# Designing a minibinder against a *Fimbriiglobus ruber* zinc-finger protein

The target is a zinc-finger-containing protein from *Fimbriiglobus ruber*, possibly a single domain of it.

Target sequence: MSLFCPYCGSGAKLVLGRAIYADRWPNLSDKAFWACERYPTCDAYVGCHPGTETPLGRLANKELRGWKLKAHNSFDPLWKAKLAKRQREQGPDPKIRARGTGYQWLAGQLGIPVEQCHIGLFDADTCRRVVTLCEPYARRLHSRRAA

Starting binder: QNYENLSNEEMLEVIEDMLDKFEELMSSSKFSSSSDAEKELDKLINEFMDVAYYANADSDDFIEVFDVLEPYMDEL

This is the structural model for those sequences.
């Protein structure tokens, strides 16, 4: 499957992190990223699954990268709060099950198929919907930890 | 840890320390117990998420550290 930039329609090119961060983050210099062919004019890129050249999802510009972080920050605490129960149940893969149940719930809330419901696949508007939906619950979890 | 009152510079230092721990962990985890490595990686991700929550996760530095950790947020 060909990977295309969703902002300008160009293809994507595999680059090393030094092409994105120069010497700012030495730990990233040799990591693989997929970047828009027009990078840095078009600032879209995405990282890869560990040890592969498989992109995590769609190429993301700075706005989307920020929204994906906010989406994870608001959503992930919800399924992680249930992880201890899954571990006590001693069934298989408690983390995978807790995260999977979380994404099933999220897909229902967003009105999308569960197989399309992963933050790496979302555009900025969908990430914003995730934040709006999840932040009240995440805030309560953070408040209990801070108190 | 309580991250509410750290300056942006202090938060960057915390983040840089996390990246160093991440690289050390990933170097060793390829040759050691995956259960212990998974636990330590979870700790690092949780610490980053706490820092990002209180720092209002808008700065370029946090977004770039997210680039490092994103592969592991949905895989582990």
């Amino acid at each position: 499957m060909s990977l295309f930039c969703p902002y300008c329609g160009s293809g994507a090119k595999l680059v090393l992190g030094r092409a994105i961060y120069a010497d700012r983050w030495p730990n990233l210099s040799d990591k693989a990223f997929w970047a828009c062919e027009r990078y840095p004019t078009c600032d879209a890129y995405v990282g890869c699954h560990p040890g592969t050249e498989t992109p995590l999802g769609r190429l993301a510009n700075k706005e989307l990268r920020g929204w994906k972080l906010k989406a994870h920050n608001s959503f992930d605490p919800l399924w992680k709060a249930k992880l201890a129960k899954r571990q006590r149940e001693q069934g298989p893969d408690p983390k995978i099950r807790a995260r999977g149940t979380g994404y099933q719930w999220l897909a229902g809330q967003l009105g999308i198929p569960v197989e399309q419901c992963h933050i790496g696949l979302f555009d900025a508007d969908t990430c914003r919907r995730v934040v709006t939906l999840c932040e009240p619950y995440a805030r309560r979890l953070h408040s209990r930890r801070a108190a | 840890q309580n991250y509410e009152n750290l300056s942006n510079e202090e938060m960057l230092e915390v983040i840089e320390d996390m990246l160093d721990k991440f690289e050390e962990l990933m170097s060793s985890s390829k040759f050691s117990s995956s259960s212990d490595a998974e636990k330590e990686l979870d700790k690092l991700i949780n610490e980053f998420m706490d820092v990002a929550y209180y720092a209002n996760a808008d700065s370029d530095d946090f977004i770039e550290v997210f680039d490092v950790l994103e592969p592991y947020m949905d895989e582990l």

Every structure and every effect on binding described here is predicted by computation, not measured.

## Contacts along the binder's three helices

Problem: The binder's Asn46, in helix 2, hydrogen-bonds to the target's Lys80. What happens on changing asparagine 46 to glutamine?

Solution: The variant ranks better and becomes the parent sequence, on which further substitutions are made. Gln46 only grazes the target's Lys80 and His142. Nearby, the binder's Tyr53 gains a hydrogen bond to target Glu135, while its Asp50 trades a salt bridge with Arg145 for a hydrogen bond to His142. The benefit may come from helix 2 settling differently.

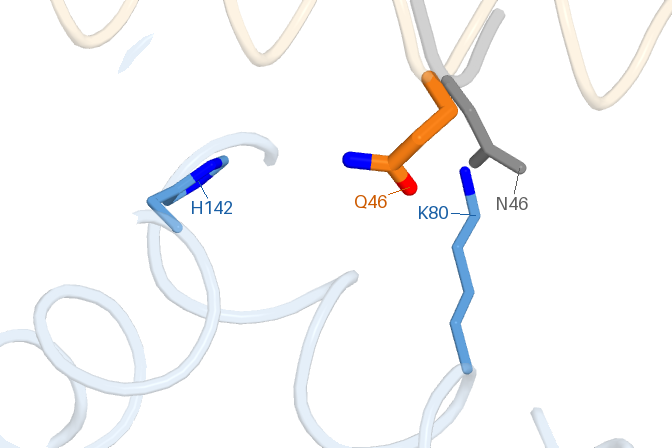
Asparagine 46 to glutamine near target Lys80 and His142, with the old side chain gray, the new one orange and target residues blue. Here and below, any dashes link polar atoms that lie close in one sampled model; the text goes by what most predictions agree on, which may be fewer bonds.

Problem: In helix 3, Phe66 packs against the target's Lys68, Leu69 and His72, while Glu70 touches Leu56 and forms a salt bridge with Lys68. What follows from changing phenylalanine 66 to tryptophan and glutamate 70 to tyrosine?

Solution: Predicted binding is far weaker, and the variant is dropped. No reliable bound arrangement emerges. Crowding by the larger rings or loss of the charge pair could be responsible.

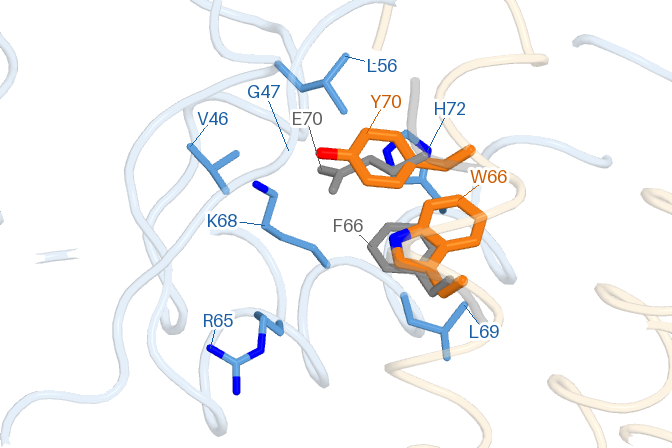
Phenylalanine 66 to tryptophan and glutamate 70 to tyrosine, with target Leu56, Lys68, Leu69 and His72.

Problem: Leu19, in helix 1, rests on the target's Trp25, and Ala52, in helix 2, brushes its Asn73. How does a variant changing leucine 19 to arginine and alanine 52 to serine fare?

Solution: Predicted affinity increases, and both substitutions enter the parent sequence. Arg19 still lies against Trp25 and also hydrogen-bonds to the backbone of target Arg24. Ser52 hydrogen-bonds to Asn73 and touches Leu69, and the binder's Phe22 and Glu23 join the packing on Trp25. Either substitution could help, since each adds a polar contact without sacrificing packing.

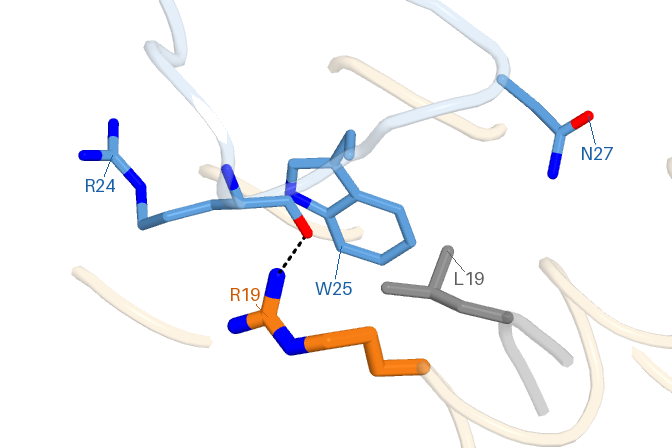
Leucine 19 to arginine, with target Arg24, Trp25 and Asn27.

## The binder's tail and nearby positions

Problem: Glu75, in the binder's tail, hydrogen-bonds to the target's His49 and lies against Pro50. What does changing glutamate 75 to leucine do?

Solution: The variant ranks about the same and is not kept. Leu75 finds no lasting contact, which suggests that the glutamate's interactions contribute little.

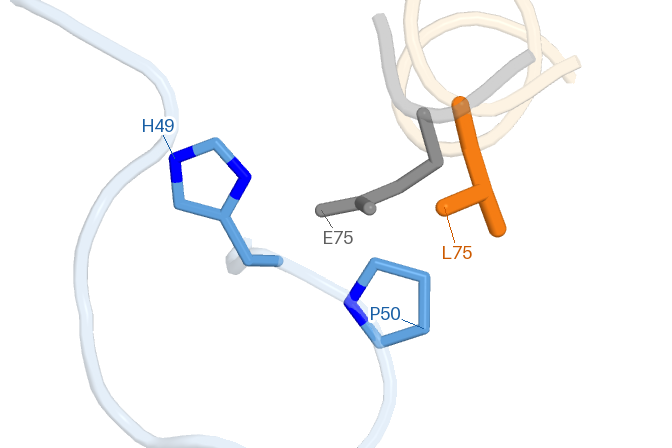
Glutamate 75 to leucine, with target His49 and Pro50.

Problem: With Glu75 still beside the target's His49 and Pro50, what about changing glutamate 75 to tryptophan?

Solution: Predicted binding is essentially unchanged, so the parent sequence stays. Trp75 packs against Pro50 but loses the hydrogen bond. Rings often sit well on proline, yet here that brings no net gain.

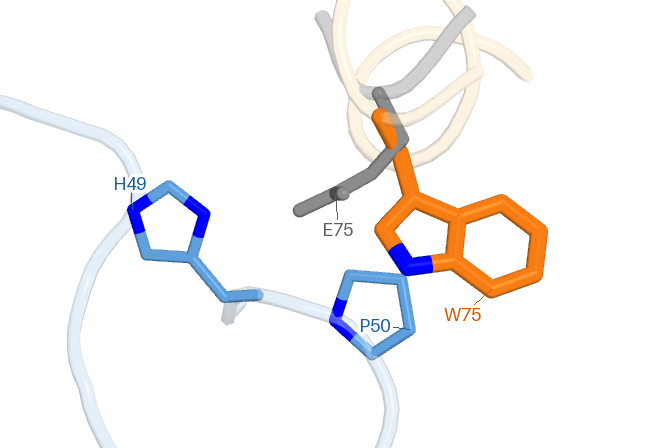
Glutamate 75 to tryptophan, with target His49 and Pro50.

Problem: Ala57, in the loop before helix 3, touches the target's Leu69 and Lys70. What if changing alanine 57 to valine accompanies changing glutamate 75 to threonine, at the His49 and Pro50 contact?

Solution: Predicted affinity holds level, and neither substitution is retained. Val57 has no consistent partner, and Thr75 only skims the target's His49, Pro50 and Arg99. Neither original side chain appears essential.

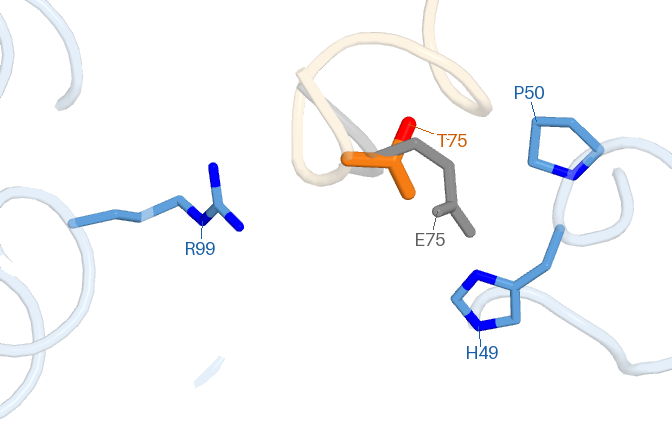
Glutamate 75 to threonine, with target His49, Pro50 and Arg99.

Problem: Asp67, in helix 3, hydrogen-bonds to the target's Tyr21 and Tyr45 and pairs with Arg65, while Glu75 meets His49 and Pro50. What comes of changing aspartate 67 to serine and glutamate 75 to tyrosine?

Solution: This is a better predicted binder and the new parent sequence. Ser67 simply touches Tyr45, Tyr75 lies on Pro50, and the binder's Val68 gains packing on Tyr21. Since polar bonds are lost, the contacts do not readily explain the gain. Serine may be cheaper to bury than a charged aspartate, but neither substitution is tested alone.

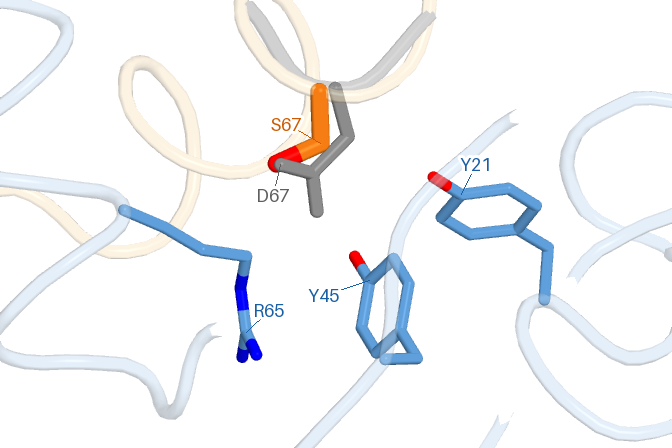
Aspartate 67 to serine, with target Tyr21, Tyr45 and Arg65.

## Around the target's His142

Problem: In helix 2 of the current parent sequence, Asp50 forms a salt bridge with the target's Arg145. Tyr53 packs against Asn73, Glu135 and His142, hydrogen-bonding to Glu135. What results from changing aspartate 50 to alanine and tyrosine 53 to phenylalanine?

Solution: The ranking hardly moves, and the variant is set aside. Ala50 barely reaches His142, while Phe53 keeps the tyrosine's packing and adds the target's Ala138 and Arg139. The lost polar bonds are either minor or offset by this packing.

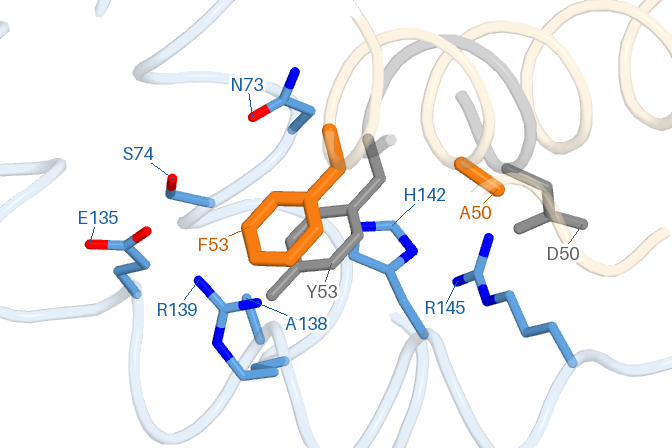
Tyrosine 53 to phenylalanine and aspartate 50 to alanine, with target Asn73, Glu135, His142 and Arg145.

Problem: The binder's Tyr54 grazes the target's His142, and its terminal Leu76 grazes Lys95 and Arg99. What is the effect of changing tyrosine 54 to aspartate and leucine 76 to lysine?

Solution: Predicted binding is about as strong as before, and the parent sequence stands. Asp54 and Lys76 remain on the fringe, where water can probably accommodate their charges.

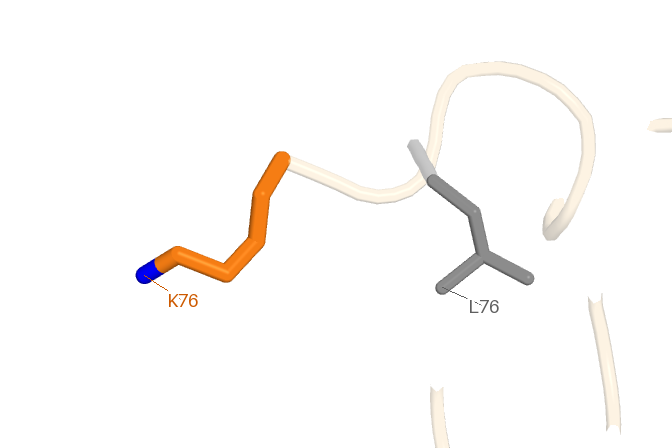
Leucine 76 to lysine, with the old binder laid onto the new pose and no target residue near enough to draw.

Problem: Tyr53 contacts the target's Asn73 and His142 and hydrogen-bonds to Glu135. How does changing tyrosine 53 to phenylalanine fare alone?

Solution: The variant ranks level with the parent sequence and is not adopted. Phe53 packs against the target's Ala138, Arg139 and His142. The hydroxyl seems dispensable when a ring remains.

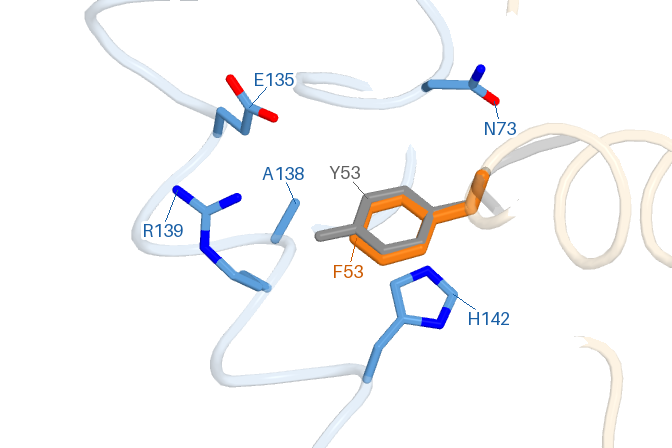
Tyrosine 53 to phenylalanine, with target Glu135, Ala138, Arg139 and His142.

## Salt bridges and packing across the interface

Problem: Asp42, in helix 2, pairs with the target's Lys95, while Glu70 pairs with Lys68 and touches Leu56. What happens on changing aspartate 42 to glutamate and glutamate 70 to leucine?

Solution: Predicted affinity decreases sharply, and the variant is discarded. Glu42 preserves its salt bridge, whereas Leu70 loses both partners and merely brushes target His72. Position 70 is the likelier cause, as leucine cannot balance the lysine's charge.

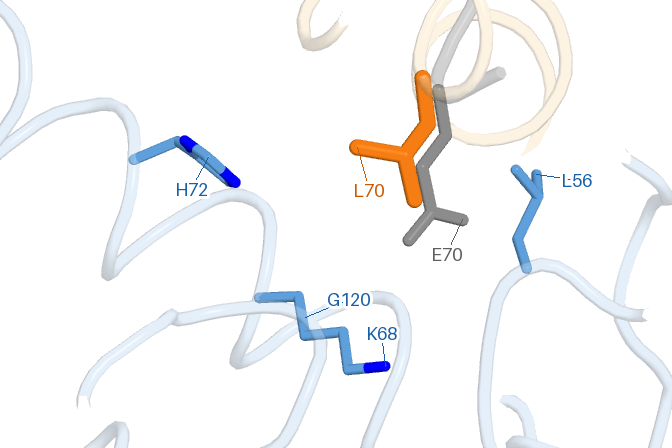
Glutamate 70 to leucine, with target Leu56, Lys68 and His72.

Problem: Tyr53 lies against the target's Asn73, Glu135 and His142, and Ile63, in helix 3, against Lys62, Arg65 and Gly66. What about changing tyrosine 53 to asparagine and isoleucine 63 to tyrosine?

Solution: The result is a much poorer predicted binder and goes no further. Asn53 scarcely reaches Asn73, while Tyr63 leaves Arg65 and picks up target Leu69. Losing the ring at 53 may remove useful packing, and adding one at 63 may hold the helices apart.

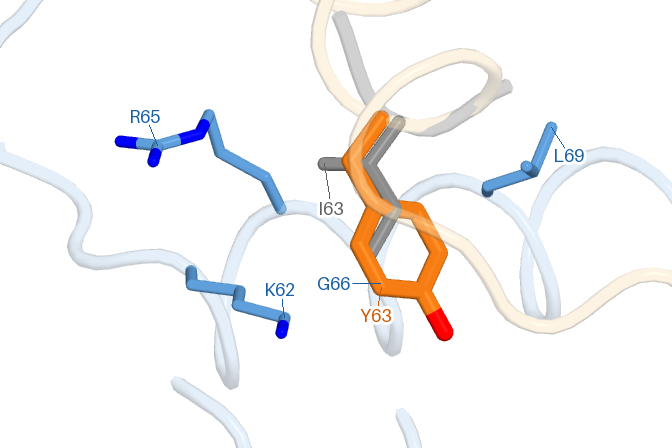
Isoleucine 63 to tyrosine, with target Lys62, Arg65, Gly66 and Leu69.

Problem: Arg19 contacts the target's Trp25 and the Arg24 backbone, and Tyr75 rests on Pro50. What follows from changing arginine 19 to leucine and tyrosine 75 to glutamate, restoring both starting residues?

Solution: The variant ranks far worse, so arginine and tyrosine stay. Leu19 packs on the target's Trp25 and Leu28 but cannot make the backbone hydrogen bond, and the binder's Phe22 loses touch with Trp25. Glu75 only grazes target Arg99. Earlier tolerance at 75 points toward position 19, though the tyrosine could matter now that Ser67 is present.

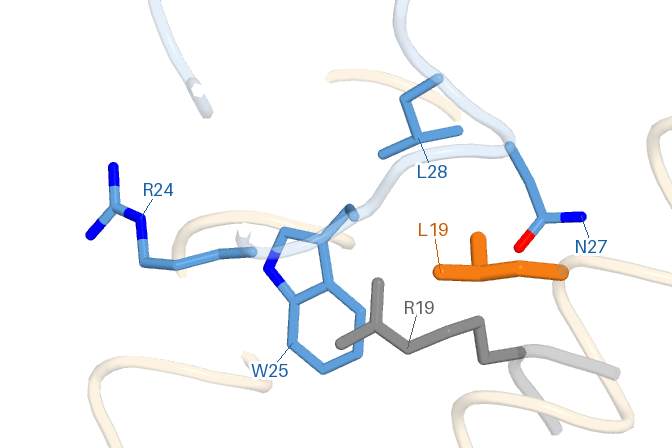
Arginine 19 to leucine, with target Arg24, Trp25 and Leu28.

Problem: Asp42 forms a salt bridge with the target's Lys95, and Tyr54 lightly touches His142. What does changing aspartate 42 to glutamine and tyrosine 54 to threonine do?

Solution: Predicted affinity is much the same, and the parent sequence is kept. Gln42 only brushes Lys95, and Thr54 has no stable contact. This salt bridge appears optional, perhaps because water competes for it.

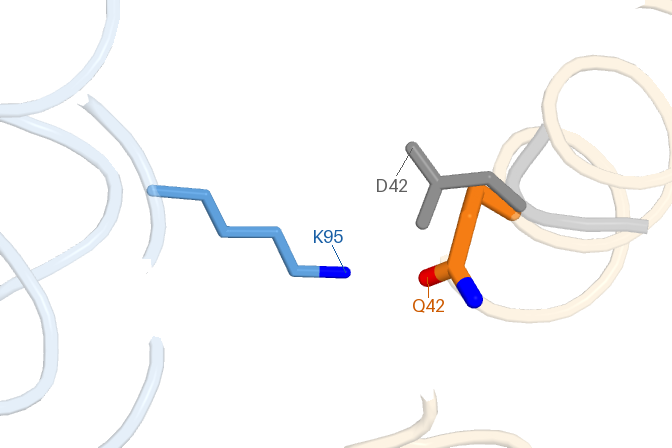
Aspartate 42 to glutamine, with target Lys95.

## Helix 3, the tail and their neighbours

Problem: In the tail, Asp74 hydrogen-bonds to the target's His118 and, through its backbone, to Arg99. What comes of changing aspartate 74 to glutamate?

Solution: Predicted binding shows no real change, and the substitution is not carried forward. Glu74 exchanges His118 for packing on target Leu56, apparently an even trade. The Arg99 bond, which needs no particular side chain, persists.

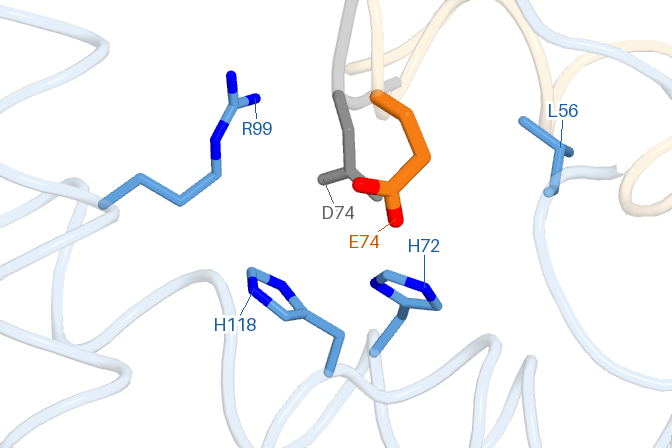
Aspartate 74 to glutamate, with target Leu56, Arg99 and His118.

Problem: Gln46 now hydrogen-bonds to the target's Lys80, and Glu70 contacts Leu56 and Lys68. How does a variant changing glutamine 46 to asparagine and glutamate 70 to proline fare?

Solution: It ranks much worse and is dropped, with no dependable placement on the target. Asparagine undoes an earlier gain, while proline removes the salt bridge and probably distorts helix 3, particularly with the binder's Pro71 next door.

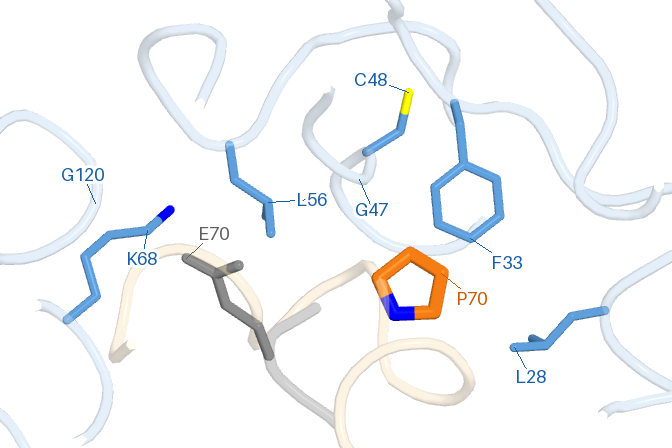
Glutamate 70 to proline, with the variant laid onto the earlier design's pose near target Leu56, Lys68 and Gly120.

Problem: Leu76 makes only glancing contact with the target's Lys95 and Arg99. What is the effect of changing leucine 76 to phenylalanine?

Solution: The variant is a comparable predicted binder and is not kept. Phe76 hydrogen-bonds to Arg99 through its backbone, but its ring finds no steady packing. This terminal side chain seems to matter little.

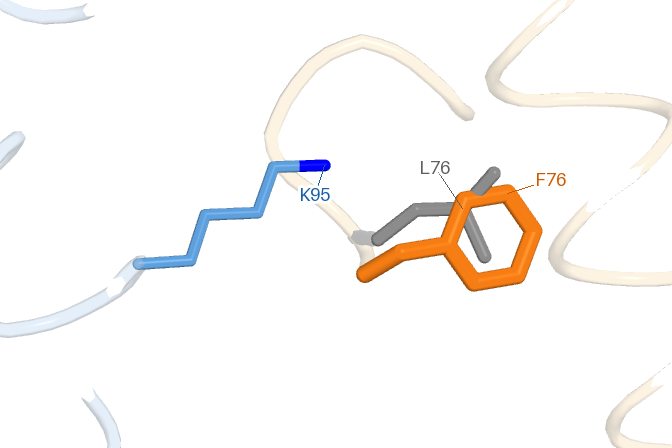
Leucine 76 to phenylalanine, with target Lys95.

Problem: Glu23, in helix 1, packs against the target's Trp25, Pro26 and Asn27 and hydrogen-bonds to Asn27. Phe66 sits against Lys68, Leu69 and His72. What results from changing glutamate 23 to proline and phenylalanine 66 to asparagine?

Solution: Predicted binding is far weaker, and the parent sequence remains. Pro23 just brushes Pro26 and Asn27, and Asn66 retains only Leu69. The lost hydrogen bonds, a disturbed helix 1 and the missing ring could all contribute.

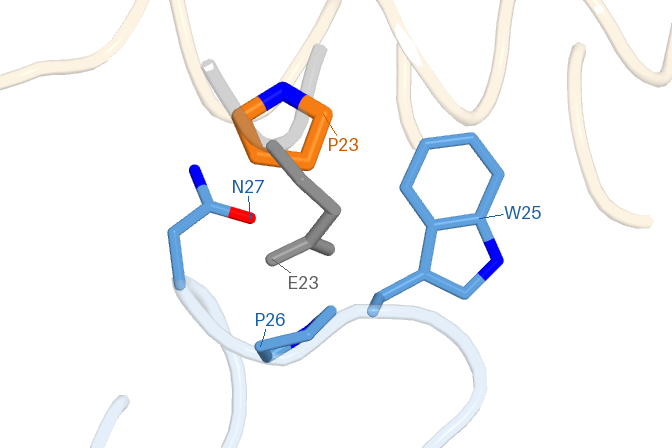
Glutamate 23 to proline, with target Trp25, Pro26 and Asn27.

Problem: Asp42 pairs with the target's Lys95, and Ile63 packs against Lys62, Arg65 and Gly66. What happens on changing aspartate 42 to leucine and isoleucine 63 to histidine?

Solution: Predicted affinity decreases greatly, and the variant is discarded. The binder shifts, taking Leu42 to the target's Trp25 and His63 to His49 and Leu56, and the hydrogen bonds from binder Arg19 and Gln46 disappear. Because glutamine is tolerated at 42, a poor fit at 63 is the likelier cause, though leucine may contribute.

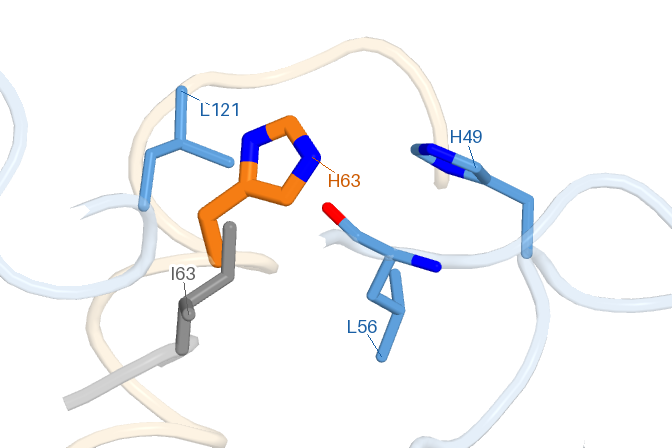
Isoleucine 63 to histidine, with the old binder laid onto the new pose near target His49, Leu56 and Leu121.

## The complete interface

The best design is the last parent sequence, which carries Arg19, Gln46, Ser52, Ser67 and Tyr75. It ranks far better than the starting binder, and its interface is predicted with confidence.

Final binder: QNYENLSNEEMLEVIEDMRDKFEELMSSSKFSSSSDAEKELDKLIQEFMDVSYYANADSDDFIEVFSVLEPYMDYL

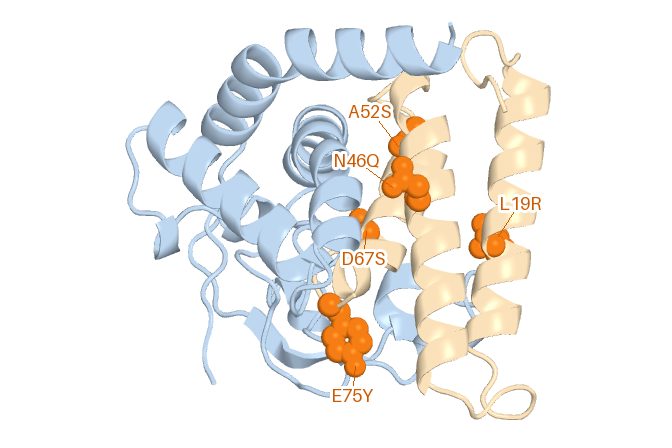
The final complex, with the target pale blue, the binder pale orange and side chains that differ from the start as orange spheres.

The predictions favor keeping helix 3 closely fitted to the target: a branched hydrophobic Ile63 against Arg65 and Gly66, an aromatic Phe66 against Leu69 and His72, and an acidic Glu70 opposite Lys68. Every variant altering one of these ranks far worse, although each also carries another substitution. A small serine at 67 is favored in combination with Tyr75 on the target's Pro50.

Around the target's Trp25 and Asn27, the predictions favor side chains that both pack and hydrogen-bond, as Arg19 and Glu23 do. On helix 2 they favor glutamine at 46 and are consistent with a small hydroxyl at 52 and an aromatic ring at 53. Binder positions 42, 50, 54, 57, 74 and 76 each tolerate some change.

They disfavor designs that put rings at 63, replace the phenylalanine at 66, remove the charge at 70 or introduce proline at 23 or 70.